# Mutating a minibinder against an Actinomycetes isomerase

The target is an isomerase from Actinomycetes, possibly just one domain of it: MPQISIDYSAGVGFDRPEFVRNLHSQVAMLISTSVDNCKTVFRRVEELYVGHGGPQAATVYLEIRIIEGRDRATKAKLAAEILNLLARSVEVEPGVRAQVAVNVADHDREFYRKTSL

The minibinder starts as: NLGLSKEDVEELFAGLTPEEFIQKAEELVQELKESGKASADDIEFLQRFIEFLRQNINDPYLFDSFKNSLASIAQ

Every structure and binding outcome here is a computer prediction, not a laboratory measurement.

## 1. What effect does L62A have on binding?

Predicted binding suffers badly, so the starting design remains the parent sequence, the best so far. Leu62, on binder helix 4, rests against target Ser25. With alanine there is no reliable pose, perhaps because a lone methyl group leaves too much space unfilled.

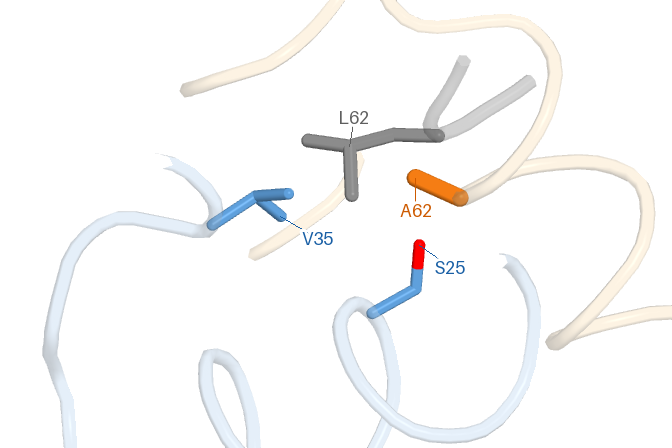
L62A near target Ser25 and Val35, with the old side chain gray, the new one orange and target residues blue. These views use one predicted model apiece and draw its polar contacts as dashes; the text counts only contacts that most of the models share.

## 2. Could L62V cost the binder some grip?

No, the predicted grip tightens, and this becomes the parent sequence. Valine only grazes target Ser25 and Val35, while binder Phe52 replaces Tyr61 against Val35. A medium-sized hydrophobic residue may let its neighbours settle while supplying bulk that alanine lacks.

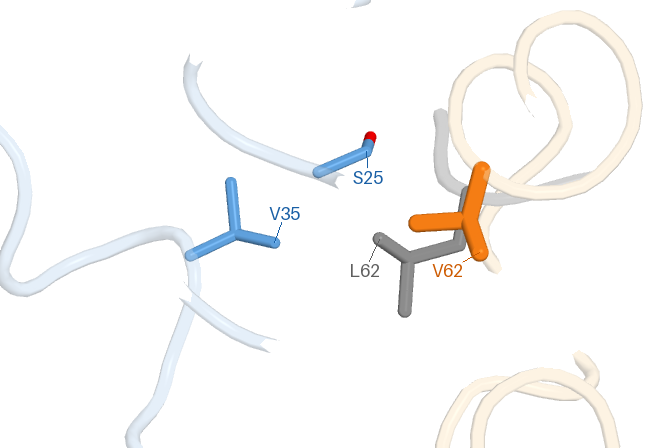
L62V beside target Ser25 and Val35.

## 3. Does D41S disrupt association with the target?

Yes, modelled association weakens, and the mutation is dropped. Asp41, on binder helix 3, hardly reaches target Lys77. Serine hydrogen-bonds to it, and binder Phe49 gains contact with target Gln26, so the contacts do not explain the decline.

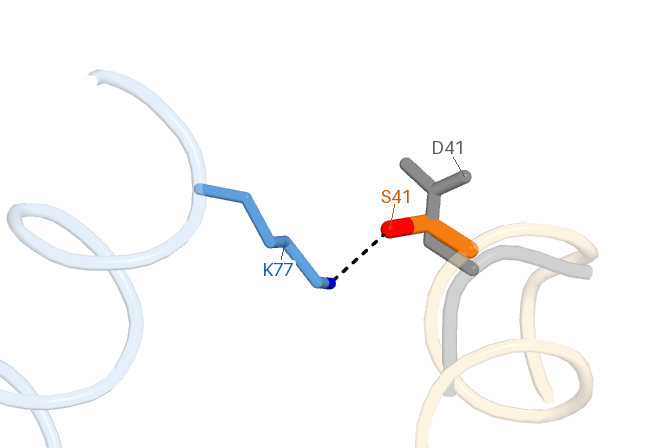
D41S beside target Lys77.

## 4. How does F52L/S65K affect binding?

Predicted binding falls sharply, and the parent sequence stays. Phe52, on binder helix 3, covers target Ala28, Met29 and Val35, while Ser65, on helix 4, hydrogen-bonds to target Asn22 and Ser25. The variant has no dependable placement. Losing the broad ring or crowding a small polar site could each be responsible.

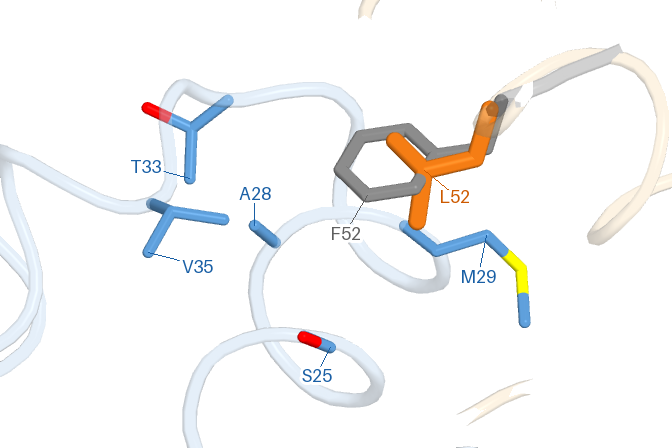
F52L, overlaid on the earlier pose, with target Ser25, Ala28, Met29, Thr33 and Val35.

## 5. Could F45Y loosen the binder's grip?

Yes, the predicted grip loosens greatly, so phenylalanine stays. On binder helix 3, Phe45 nestles against target Met29, Leu30, Lys77 and Glu81. Tyrosine adds only a hydroxyl, yet no convincing complex emerges, suggesting little room or no suitable partner for that polar group.

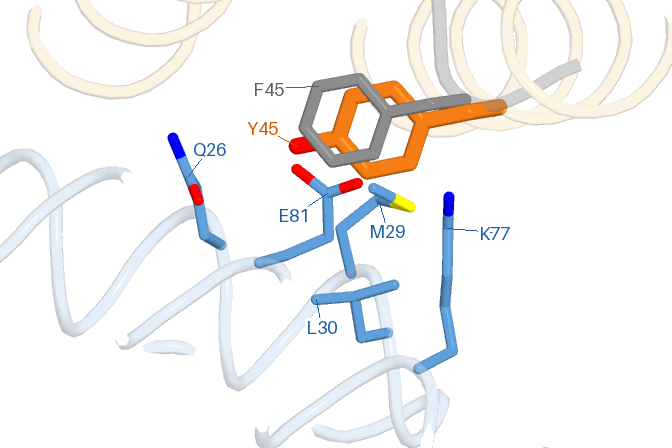
F45Y among target Gln26, Met29, Leu30, Lys77 and Glu81.

## 6. Does D41Q/R48Y disrupt association?

Yes, severely in the prediction, and neither mutation is kept. On binder helix 3, Asp41 skims target Lys77 and Arg48 hydrogen-bonds to the backbone of target Leu30. The variant's pose is uncertain. Tyrosine may be unable to replace arginine's flexible reach, although Gln41 could share the blame.

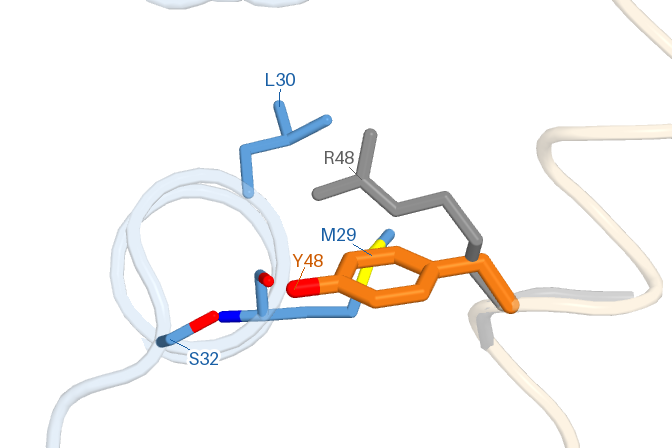
R48Y, overlaid on the earlier pose, with target Met29, Leu30 and Ser32.

## 7. What does S72A do to binding?

Predicted binding improves, and Ala72 joins the parent sequence. Both serine and alanine lie against target Arg88 from binder helix 4. Alanine favors helices and may better suit the nonpolar stem of arginine.

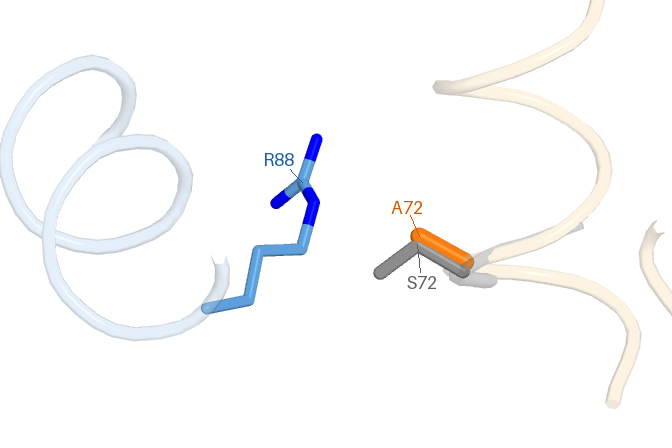
S72A beside target Arg88.

## 8. Could D41E/F49V cost the binder some grip?

Yes, the modelled grip is far looser, and the pair is discarded. On binder helix 3, Asp41 brushes target Lys77 and Phe49 presses on target Met29. No trustworthy pose remains. Valine probably covers methionine less well than a ring does, but its effect cannot be separated from Glu41's.

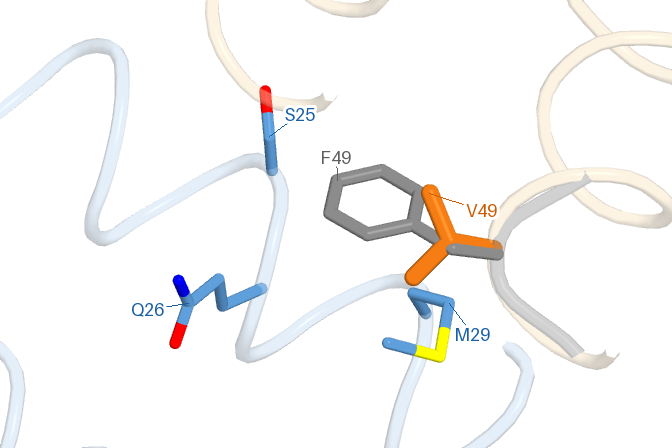
F49V, overlaid on the earlier pose, with target Ser25, Gln26 and Met29.

## 9. Does K6E/E7K disrupt association?

No, predicted association is promoted, giving a new parent sequence. This charge swap on binder helix 1 removes Lys6's salt bridge to target Glu18, and neither new residue touches the target consistently. Binder Asn68 trades its hydrogen bond to target Asn22 for one to Arg88, and now leans on Asn22. The bridge appears dispensable, but the reason for the gain is unclear.

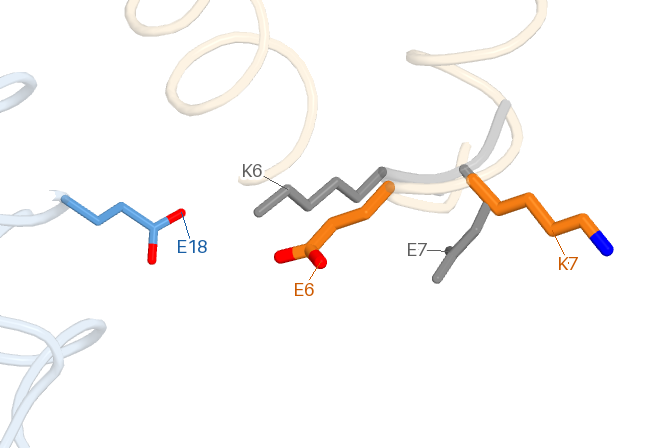
K6E/E7K near target Glu18.

## 10. What effect does A25G have on binding?

Predicted binding suffers heavily, so alanine stays. Ala25, on binder helix 2, has no lasting contact with the target, yet glycine leaves the complex without a reliable pose. Its flexibility may destabilise the helix and the fold that supports the interface.

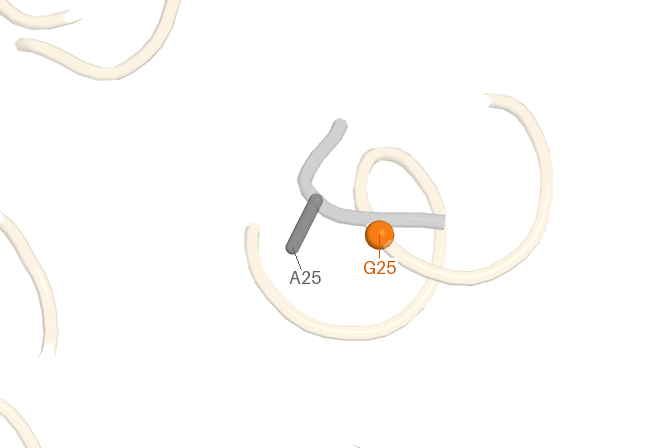
A25G, with no target residue close enough to draw.

## 11. Could S69F loosen the binder's grip?

Yes, the predicted grip loosens markedly, and serine is retained. Ser69, on binder helix 4, hydrogen-bonds to target Gln26. Phenylalanine cannot make that bond and only grazes Gln26 and Arg88. Binder Tyr61 also replaces Phe52 against target Val35, hinting that the bulky ring shifts the interface.

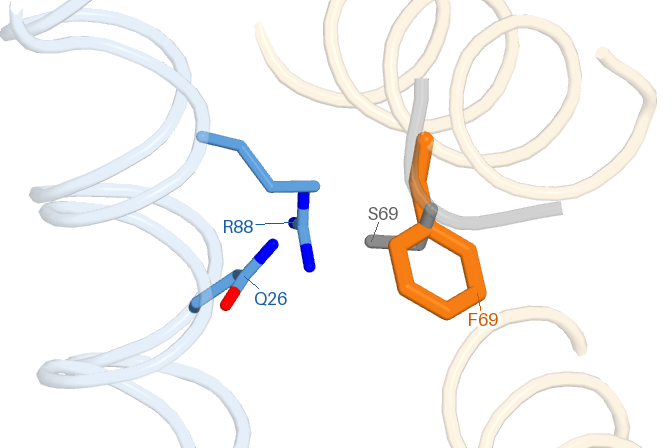
S69F beside target Gln26 and Arg88.

## 12. Does S69Y disrupt association?

Yes, computed association is much weaker, and the parent sequence stands. Despite its hydroxyl, tyrosine does not restore the hydrogen bond, merely brushing target Gln26, Glu81 and Arg88. Both rings move binder Asp42 away from the like charge of Glu81, to no net benefit. Position 69 seems to need a short polar side chain.

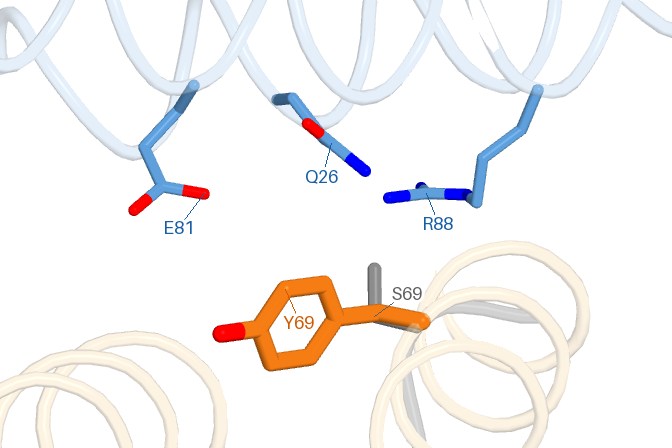
S69Y beside target Gln26, Glu81 and Arg88.

## 13. How does E27A affect binding?

Predicted binding is essentially unaltered, and the mutation is not adopted. Neither residue at this position on binder helix 2 engages the target steadily, and both suit a helix, which may explain the tolerance.

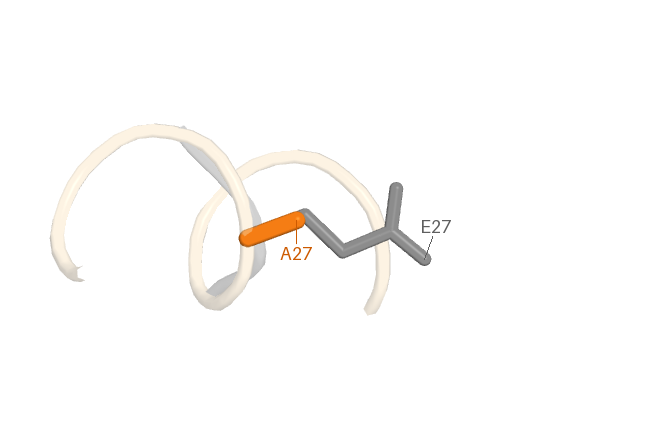
E27A, with no target residue close enough to draw.

## 14. Could A72P cost the binder some grip?

Yes, much of the predicted grip goes, so alanine stays. Ala72 sits against target Arg88, whereas the proline variant finds no convincing placement. Unlike serine and alanine, proline lacks a backbone amide hydrogen and probably distorts binder helix 4.

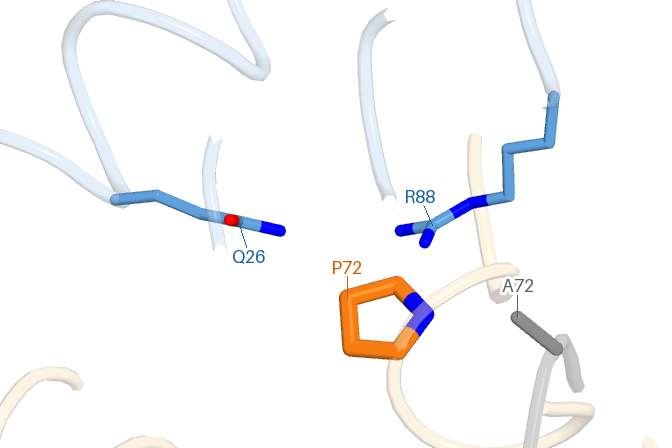
A72P, overlaid on the earlier pose, with target Gln26 and Arg88.

## 15. Does Y61H disrupt association?

No, modelled association is about the same, and the parent sequence keeps tyrosine. Either ring lies against target Arg21 from binder helix 4, suggesting that a flat side chain matters more than its exact size.

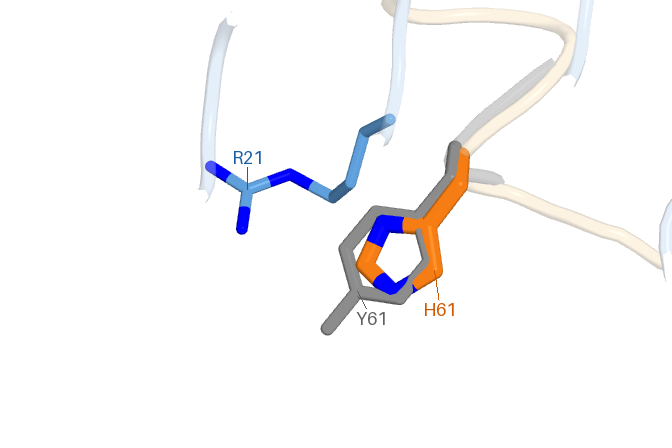
Y61H beside target Arg21.

## 16. What does Q23E do to binding?

Predicted binding hardly changes, and glutamine stays. Neither side chain at this site on binder helix 2 makes sustained contact with the target, so the added charge probably has little to act on.

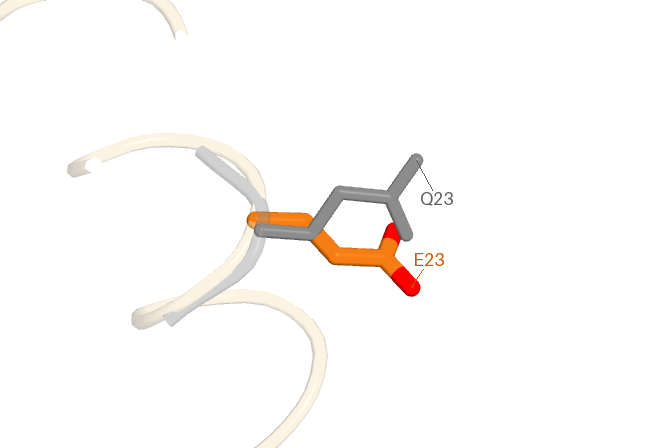
Q23E, with no target residue close enough to draw.

## 17. Could D41Y/F49R loosen the binder's grip?

Yes, the predicted grip loosens drastically, and both mutations are dropped. Binder Asp41 only skirts target Lys77, while Phe49 covers target Met29. The variant cannot be placed with confidence. A charged arginine probably suits methionine poorly, but as in step 8, position 41 changes too.

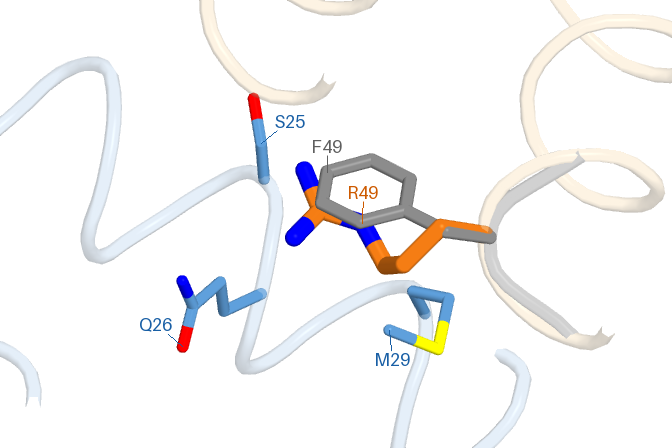
F49R, overlaid on the earlier pose, with target Ser25, Gln26 and Met29.

## 18. Does F21Q/D41S disrupt association?

No, predicted association strengthens, and both mutations are kept. Position 21, on binder helix 2, has no steady target contact before or after, while Ser41 again hydrogen-bonds to target Lys77. Binder Arg48 and Asp64 gain packing against target Met29 and Arg21 respectively, and Tyr61 takes over Val35 from Phe52. D41S alone was unfavorable in an earlier parent sequence and F21Q is untested alone, so neither can claim the credit.

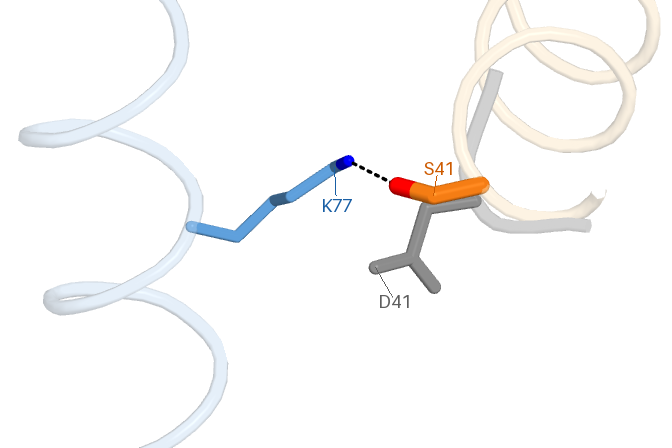
D41S beside target Lys77.

## What does this target want from a binder?

The best design carries K6E/E7K/F21Q/D41S/L62V/S72A and is predicted to bind far better than the start, with a confidently modelled interface: NLGLSEKDVEELFAGLTPEEQIQKAEELVQELKESGKASASDIEFLQRFIEFLRQNINDPYVFDSFKNSLAAIAQ

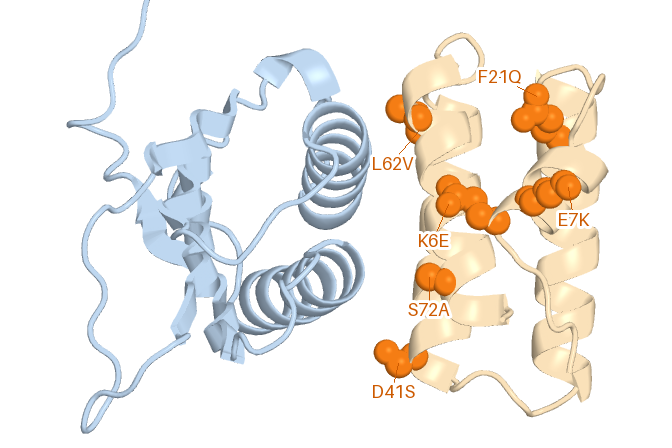
The final complex, with the target pale blue, the binder pale orange and side chains that differ from the start as orange spheres.

The predictions favor a hydrophobic centre around target Ala28, Met29 and Leu30, covered by Phe45, Phe49 and Phe52 on binder helix 3. The evidence is clearest for Phe45, since the other two were only changed in paired mutations. Alongside them, binder Arg48 hydrogen-bonds to target Ser32 and the backbone of Met29 and Leu30, and Ser41 bonds to target Lys77.

On binder helix 4, they favor compact polar residues: Ser65 for target Asn22, Asn68 for Asn22 and Arg88, and Ser69 for Gln26. Position 61 takes tyrosine or histidine against target Arg21, position 62 prefers valine, and position 72 prefers alanine against Arg88.

The predictions argue against tyrosine at binder position 45, alanine at 62, large rings at 69, and helix breakers such as glycine at 25 or proline at 72. Charge matching at the edges appears less important, since the best design tolerates binder Glu6 near target Glu18 and binder Asp42 near target Glu81.